# A nanobody against ribosomal protein bL21

A lysine projected from a strand of the target, the bacterial large ribosomal subunit protein bL21, and met aspartates from the first and second binding loops of the starting nanobody, CDR1 and CDR2. Nearby, CDR2 covered exposed isoleucines, while CDR3 ran beside another strand.

Target sequence: MYAIIATGGKQYKVAEGDIIKVEKLGVEAGETYTFDQVLAVSNDKLVVGEPTVAGATVTASVIGDGKAKKVIVYKYKRKTGYHKKNGHRQQYTAVKIEKINA

Starting nanobody: QWQLVESGGGLVQAGGSLRLSCTASGFDLYDYDMGWYRQTAGNEREWVAAIIDGELIAYADSVKGRFTISRDNAKNTVYLQMNSLKPEDTAVYYCAAWEEDGYYIPYYKKYWGQGTPVTVSS

Predicted structure:
């Protein structure tokens, strides 16, 4: 079972128990967060929203905020110095997907 | 061939300690987020702890203050130090690594170890 959610201008394919990194939510660690922009849910069959699946939500627990700088900034091109390219201040919120409510 | 191998499980008395290790072969843990899960018979796997980007650490409420996750990139290994163990901690413990994959719609591809059993006797 999975859902496709939209948040922070991006889409994510998620399953219950996943830990994912999304655009910063502004919510404190330990709090519950509900994604209400569910674009699709696949359980037994795929249900696609128009644009969202009515009544579907994804509940998550907030782990905390972090910064995307694990030298992902070009492990391949690390000497070019583009680690602060347009996404240099790309902070994220890590969340654990608790339940897909469809 | 990618592999996560857990070790360090066993039988321990309540109040005791165990240190679980998870060593990766075939890939570099530096590039992955890591965590520990556990499973009791007839139940789904339960999240225990995560270390994200090597620095953001979180624990399930049931283990906070007793368990510590850490990572040693030079040894390509993630640890779970389990202190003040309770009979309720009895489970098969699984190491997981995950990464963002997918080009148009990212998803988190998860890799699992084989599990290491932990039994905490009263």

All structures and outcomes here were computed, and none was measured. Numbering is sequential along each chain and follows no antibody scheme. Every change was made in the binder, and each mutant was compared with its parent, the best design up to that point.

## Tyrosine 32 to serine, leucine 56 to tryptophan

In CDR1, Tyr32 had no lasting contact; in CDR2, Leu56 lay against target Ile63 and Gly64. There was reason to expect weaker binding from these changes. No reliable pose emerged. Tryptophan may have been too large for the site, although the serine could also have altered CDR1.

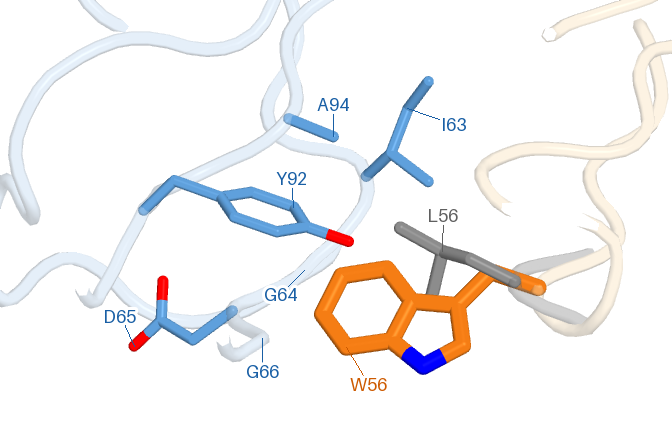
Leucine 56 to tryptophan, with the old side chain gray, the new one orange and target residues, including Ile63 and Gly64, blue. These views use one predicted model apiece and draw its polar contacts as dashes; a bond that most other predictions lack is treated as absent in the text.

## Isoleucine 52 to valine, isoleucine 105 to threonine

Ile52 in CDR2 touched target Ile19, Lys21, Ile63 and Tyr92; Ile105 in CDR3 covered target Ile4, Gln11, Tyr12 and Lys13. With both changes adopted, the target was predicted to be held about as tightly. Val52 kept only Lys21, Thr105 grazed Gln11 and Tyr12, and binder Tyr108 lost its contacts. Binder Leu56 traded target Ile63 for Tyr92, but the contacts did not explain this tolerance.

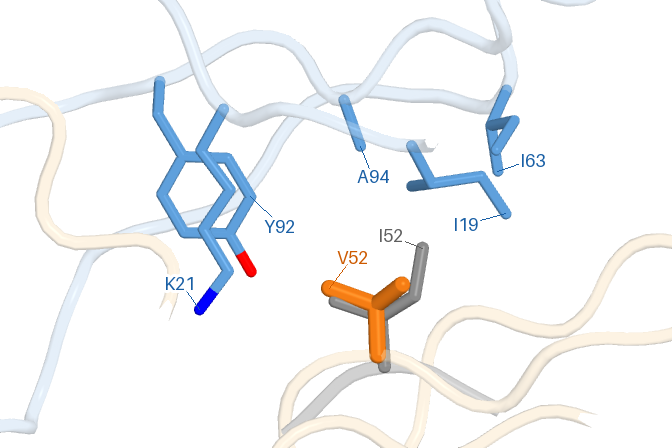
Isoleucine 52 to valine, among target Ile19, Lys21, Ile63 and Tyr92.

## Tyrosine 32 to phenylalanine, proline 106 to aspartate

Tyr32 lacked a steady partner, whereas Pro106 in CDR3 hydrogen-bonded to target Lys13, backbone to backbone. Modelling suggested that binding would probably be untouched. Asp106 kept that bond, added one to the backbone of target Gln11 and rested on Tyr12. Unlike proline, aspartate has an amide hydrogen to donate, but the cost of desolvating its charge may have offset the gain.

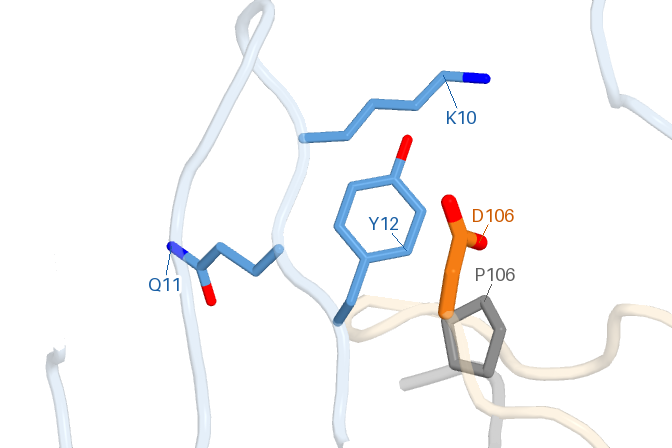
Proline 106 to aspartate, beside target Lys10, Gln11 and Tyr12.

## Aspartate 53 to glycine, leucine 56 to isoleucine

Asp53 in CDR2 formed a salt bridge with target Lys21 and both touched and hydrogen-bonded to Tyr92; binder Leu56 met target Ile63 and Gly64. Predicted affinity stood level with the parent's. Gly53 made only glancing contact, while Ile56 settled against target Asp65 and Tyr92. Binder Asp33 still paired with Lys21, perhaps cushioning the loss.

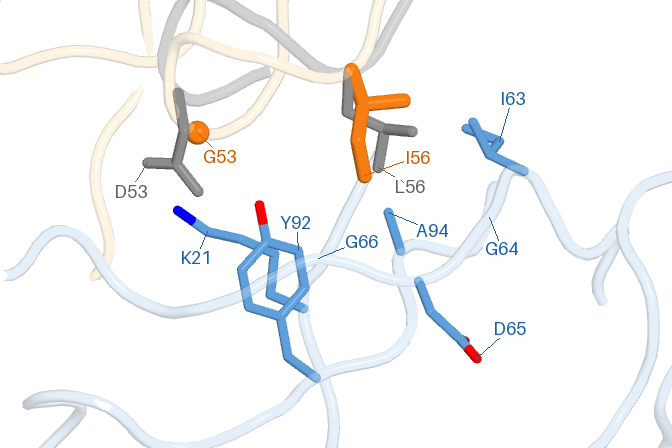
Aspartate 53 to glycine and leucine 56 to isoleucine, near target Lys21, Asp65 and Tyr92.

## Aspartate 33 to tryptophan, tryptophan 98 to isoleucine

Asp33 in CDR1 paired with target Lys21, and Trp98 in CDR3 lay on target Ile19 and hydrogen-bonded to its backbone. The computed outcome was a less stable complex, with no dependable placement of the binder. Lost charge pairing, crowding at position 33 or removal of the ring at 98 could each have contributed.

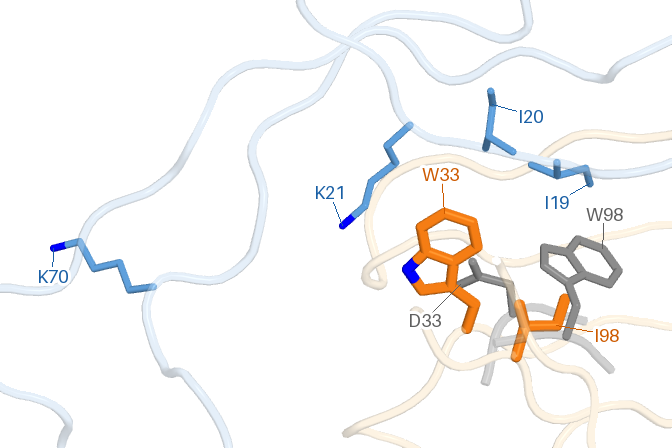
Aspartate 33 to tryptophan and tryptophan 98 to isoleucine, near target Ile19 and Lys21.

## Leucine 56 to methionine, alanine 58 to leucine

Both original CDR2 residues rested on target Ile63, and Leu56 also reached Gly64. With these changes, predicted binding weakened. The binder's position became uncertain. Both replacements were hydrophobic, so shape was the likelier problem, possibly a lack of room at position 58.

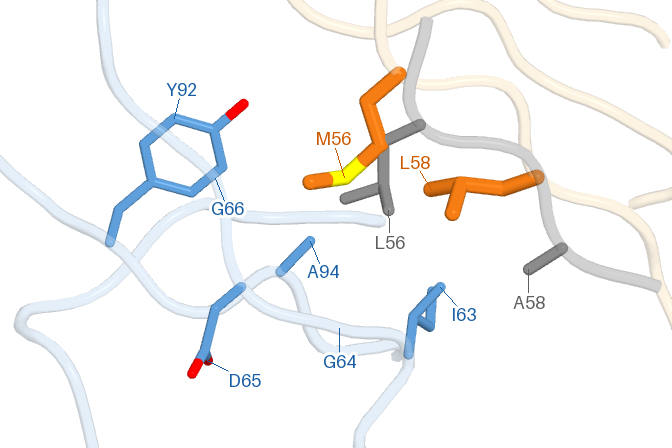
Leucine 56 to methionine and alanine 58 to leucine, by target Ile63 and Gly64.

## Alanine 58 to glycine, tyrosine 107 to phenylalanine

Ala58 touched target Ile63, and Tyr107 in CDR3 leaned on target Lys13. There was reason to expect stronger binding, and this mutant became the parent. Gly58 scarcely reached Ile63, which now met Trp47 of the binder's framework. Phe107 stayed on Lys13, although binder Trp98 lost its hydrogen bond. Removing the alanine methyl may have let the tryptophan approach, but neither change was tested alone.

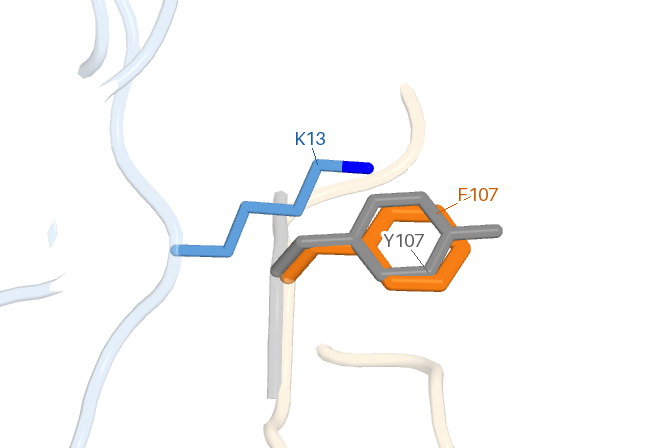
Tyrosine 107 to phenylalanine, beside target Lys13.

## Isoleucine 105 to leucine, phenylalanine 107 to tyrosine

Ile105 spanned target Ile4 and Gln11 through Lys13, the last of which Phe107 also touched. The mutant was expected to hold the target about equally tightly. Both replacements kept those contacts. The restored hydroxyl seemed to matter little, pointing tentatively to Gly58 as the source of the preceding gain.

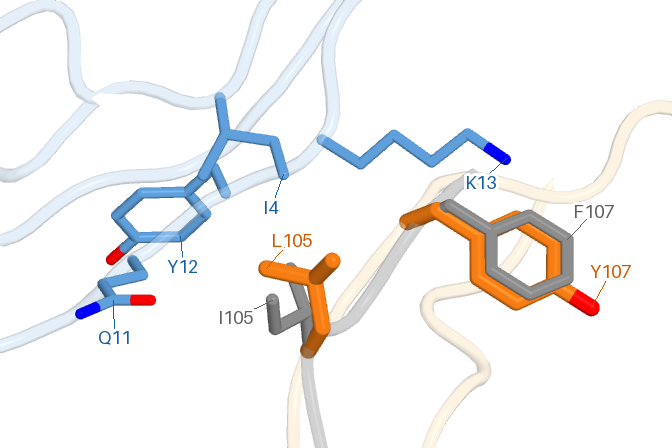
Isoleucine 105 to leucine and phenylalanine 107 to tyrosine, with target Ile4, Gln11, Tyr12 and Lys13.

## Aspartate 28 to threonine, leucine 29 to isoleucine

In CDR1, Asp28 brushed target Lys75 and Leu29 had no regular partner. Were these changes made, modelled binding would probably be unaffected. Neither new residue engaged the target steadily, as suited positions at the margin of the interface.

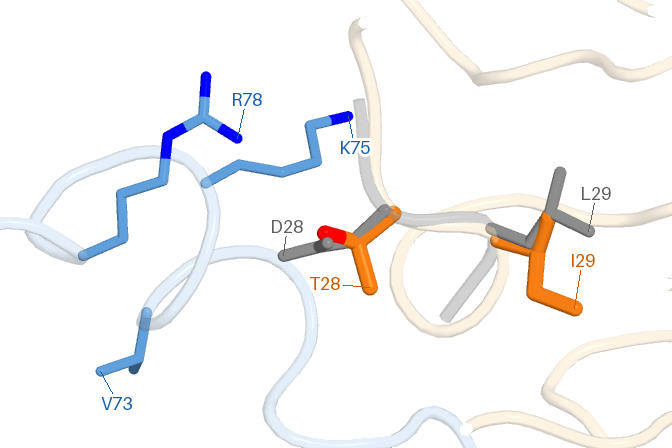
Aspartate 28 to threonine and leucine 29 to isoleucine, with target Val73, Lys75 and Arg78.

## Glutamate 55 to phenylalanine, glycine 58 to glutamate

Glu55 in CDR2 formed a salt bridge with target Arg89, and Gly58 lay just within reach of target Ile63. Predicted affinity fell far below the parent's, and no convincing pose was found. The mutant removed an acid from beside an arginine and put one beside a hydrophobic side chain; either could have been costly.

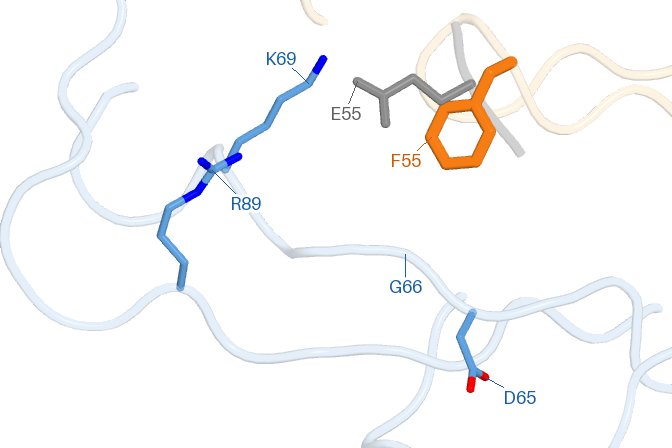
Glutamate 55 to phenylalanine, near target Lys69 and Arg89.

## Leucine 56 to isoleucine, tyrosine 108 to serine

Leu56 covered target Ile63 and Gly64; Tyr108 in CDR3 rested on target Ile20 and hydrogen-bonded to the Lys21 backbone. The changes were predicted to destabilize the complex. Ile56 additionally reached target Asp65 and Tyr92, but Ser108 had no steady partner, and the pose shifted, costing binder Trp47, Ile105 and Phe107 some packing. Since Ile56 had been tolerated earlier, the serine was the likelier cause.

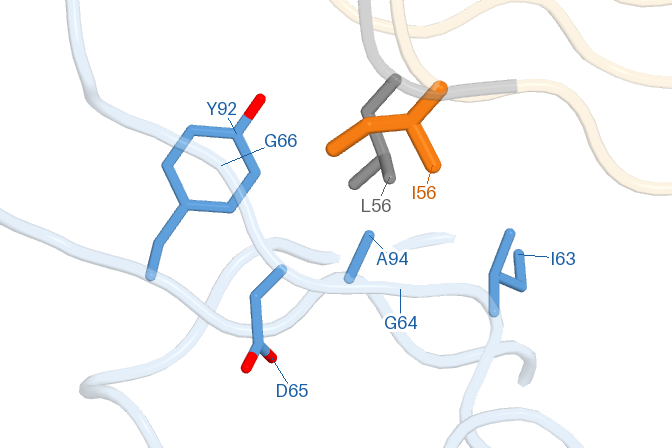
Leucine 56 to isoleucine, with target Ile63, Gly64, Asp65 and Tyr92.

## Aspartate 33 to glutamine, aspartate 53 to tryptophan

Both aspartates paired with target Lys21, and Asp53 also engaged target Tyr92. With these changes, computed binding weakened sharply. The complex could not be modelled with confidence. The lysine had lost its acidic partners, a plausible cause, although the bulk of tryptophan may have added to it.

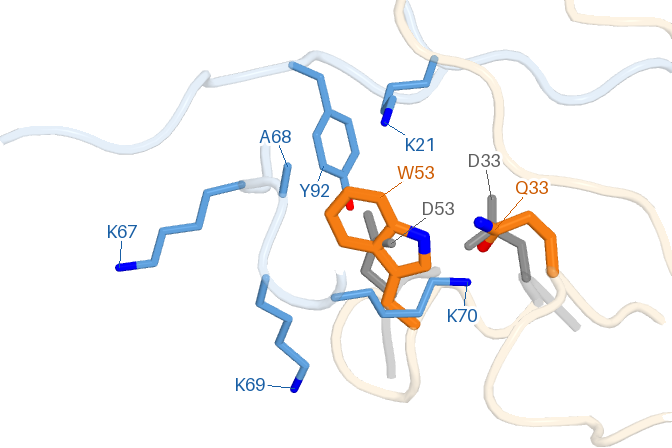
Aspartate 33 to glutamine and aspartate 53 to tryptophan, around target Lys21 and Tyr92.

## Aspartate 33 to phenylalanine, aspartate 53 to valine

The same partners of target Lys21 were exchanged for hydrophobic residues. There was reason to expect far weaker binding, and again no trustworthy pose emerged. Valine is much smaller than tryptophan, so lost charge explained both mutants more simply than bulk at position 53.

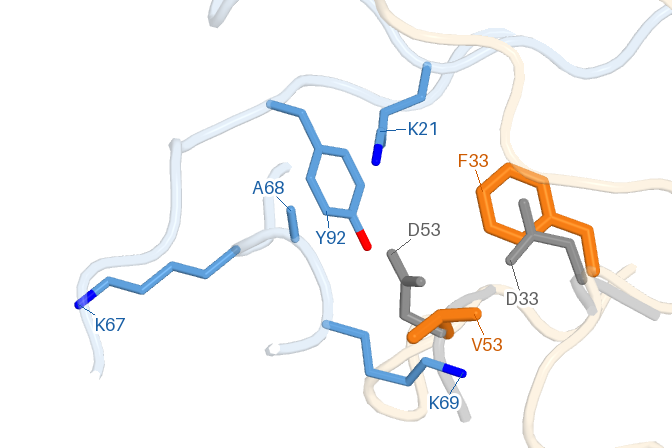
Aspartate 33 to phenylalanine and aspartate 53 to valine, around target Lys21 and Tyr92.

## Isoleucine 105 to methionine, tyrosine 108 to histidine

Ile105 lay across target Ile4 and Gln11 through Lys13, while Tyr108 engaged target Ile20 and Lys21. The mutant was predicted to hold the target about as tightly as the parent did. Yet neither replacement made lasting contact. The contacts left this unexplained, and it cautioned against blaming the Ser108 mutant's decline simply on lost tyrosine interactions.

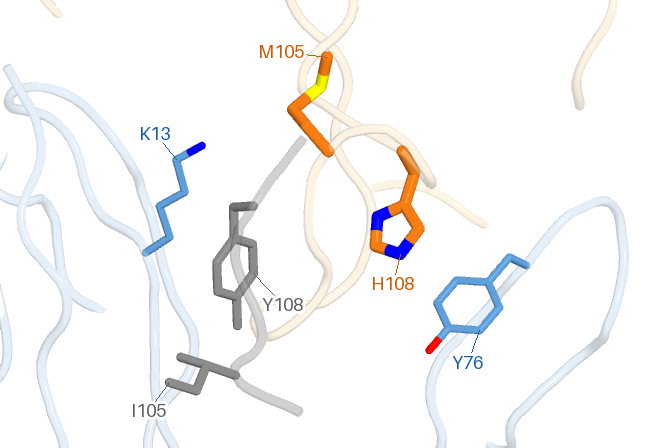
Isoleucine 105 to methionine and tyrosine 108 to histidine, with the parent overlaid on the new pose and target Lys13 and Tyr76 drawn.

## Proline 106 to isoleucine, lysine 109 to glutamate

Pro106 bonded to the backbone of target Lys13; Lys109, also in CDR3, had no steady contact. Modelling suggested that binding would be greatly improved, and this mutant became the parent. Ile106 made backbone hydrogen bonds with target Gln11 and Lys13 and nestled against Lys10 and Tyr12, while binder Phe107 eased away from Lys13.

Asp106 had made the same bonds without evident benefit, so isoleucine's hydrophobic, strand-favoring side chain may have made the difference. Glu109 found no partner, but could have contributed through longer-range attraction to the lysine-rich target.

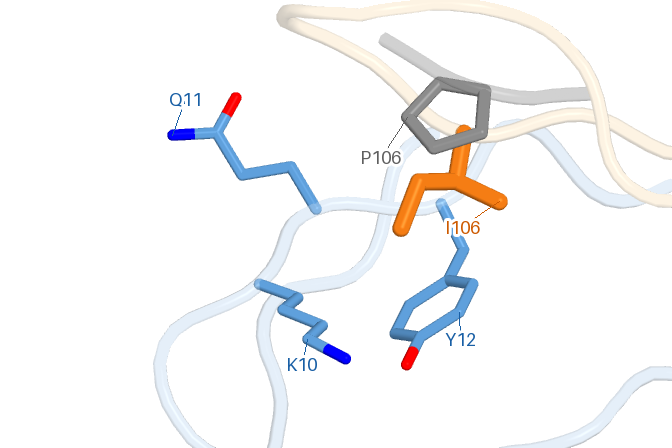
Proline 106 to isoleucine, beside target Lys10, Gln11 and Tyr12.

## Alanine 50 to leucine, tryptophan 98 to tyrosine

Ala50 in CDR2 grazed target Ile19, on which Trp98 rested. The predicted outcome was a destabilized complex. Leu50 reached target Ile63 and Tyr98 kept Ile19, but the binder shifted. Its Tyr37 lost a hydrogen bond to the backbone of target Gly17, its Ile52 left Ile63, and its Asp53 parted from Lys21. The larger leucine may have acted as a wedge.

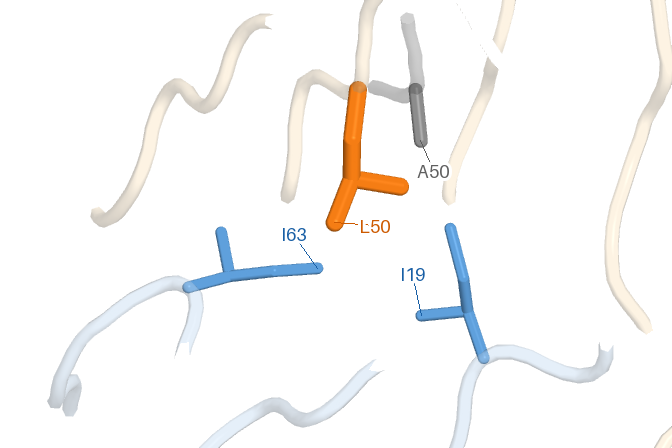
Alanine 50 to leucine, near target Ile19 and Ile63.

## Isoleucine 106 to proline, lysine 110 to tyrosine

Ile106 ran along target Lys10 through Lys13, and Lys110 in CDR3 formed a salt bridge with target Asp18. With these changes, predicted binding weakened greatly. Pro106 kept only the Lys13 bond, and binder Phe107 returned to that lysine. Tyr110 lay against Asp18 and hydrogen-bonded to the backbone of target Ile19. The decline, with Glu109 still present, supported a role for Ile106, although the lost salt bridge may have shared responsibility.

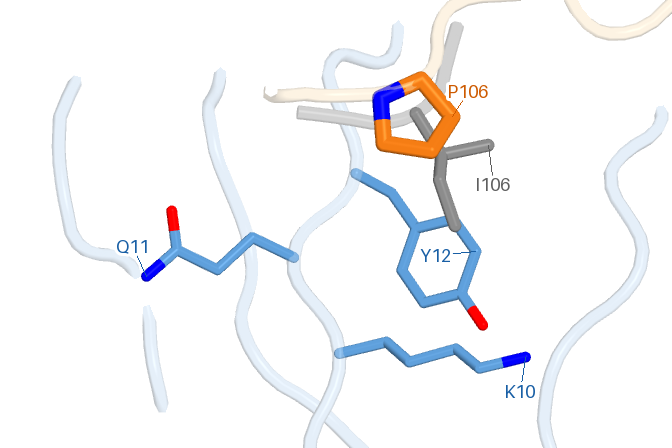
Isoleucine 106 to proline, beside target Lys10, Gln11 and Tyr12.

## Isoleucine 105 to valine, phenylalanine 107 to methionine

Ile105 covered target Ile4 and Gln11 through Lys13, while Phe107 only skimmed Lys13. Binding was expected to be neither stronger nor weaker. Val105 gave up just Ile4, and Met107 remained as peripheral as the ring it replaced, suggesting that neither position demanded an exact shape.

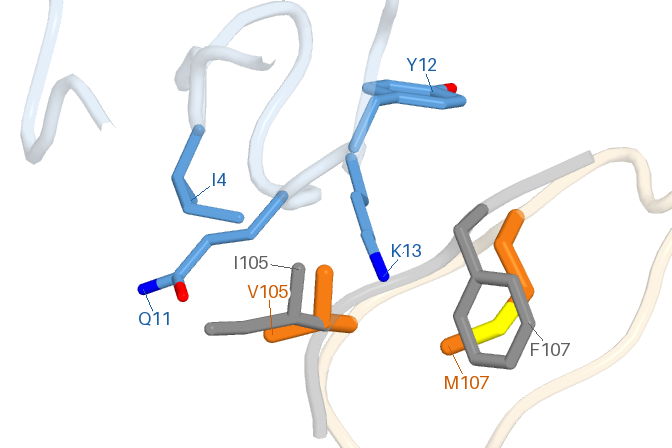
Isoleucine 105 to valine and phenylalanine 107 to methionine, with target Ile4, Gln11, Tyr12 and Lys13.

## The final design and the target's preferences

The best design carried alanine 58 to glycine, proline 106 to isoleucine, tyrosine 107 to phenylalanine and lysine 109 to glutamate. Its interface was modelled with confidence, and its predicted binding far exceeded that of the starting nanobody.

Final nanobody: QWQLVESGGGLVQAGGSLRLSCTASGFDLYDYDMGWYRQTAGNEREWVAAIIDGELIGYADSVKGRFTISRDNAKNTVYLQMNSLKPEDTAVYYCAAWEEDGYYIIFYEKYWGQGTPVTVSS

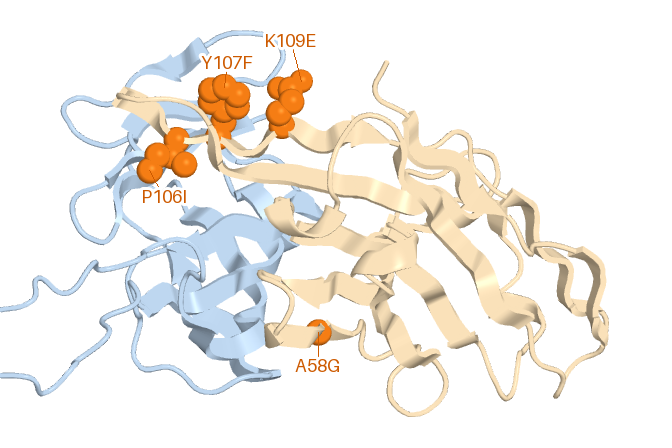
The final complex, with the target pale blue, the binder pale orange and side chains that differ from the start as orange spheres.

The predictions favored acidic side chains around target Lys21. Binder Asp53 could give way to glycine while Asp33 remained, but every mutant lacking Asp33 fared worse. They also favored a hydrophobic residue with a free backbone amide at binder position 106, as isoleucine provided along target Lys10 through Lys13.

Around target Ile19 and Ile63, the preferred binder surface combined Trp47 and Trp98 with medium aliphatic residues at 52 and 56 and small ones at 50 and 58. Binder Glu55 and Lys110 appeared worth keeping opposite target Arg89 and Asp18, whereas binder positions 105 and 107 accepted several side chains.

Because changes came in pairs, these assignments remained inferences. Within that limit, the predictions argued against removing both acids beside target Lys21, adding bulk at binder positions 50, 56 or 58, restoring proline at 106, or shrinking the ring at 108 to serine.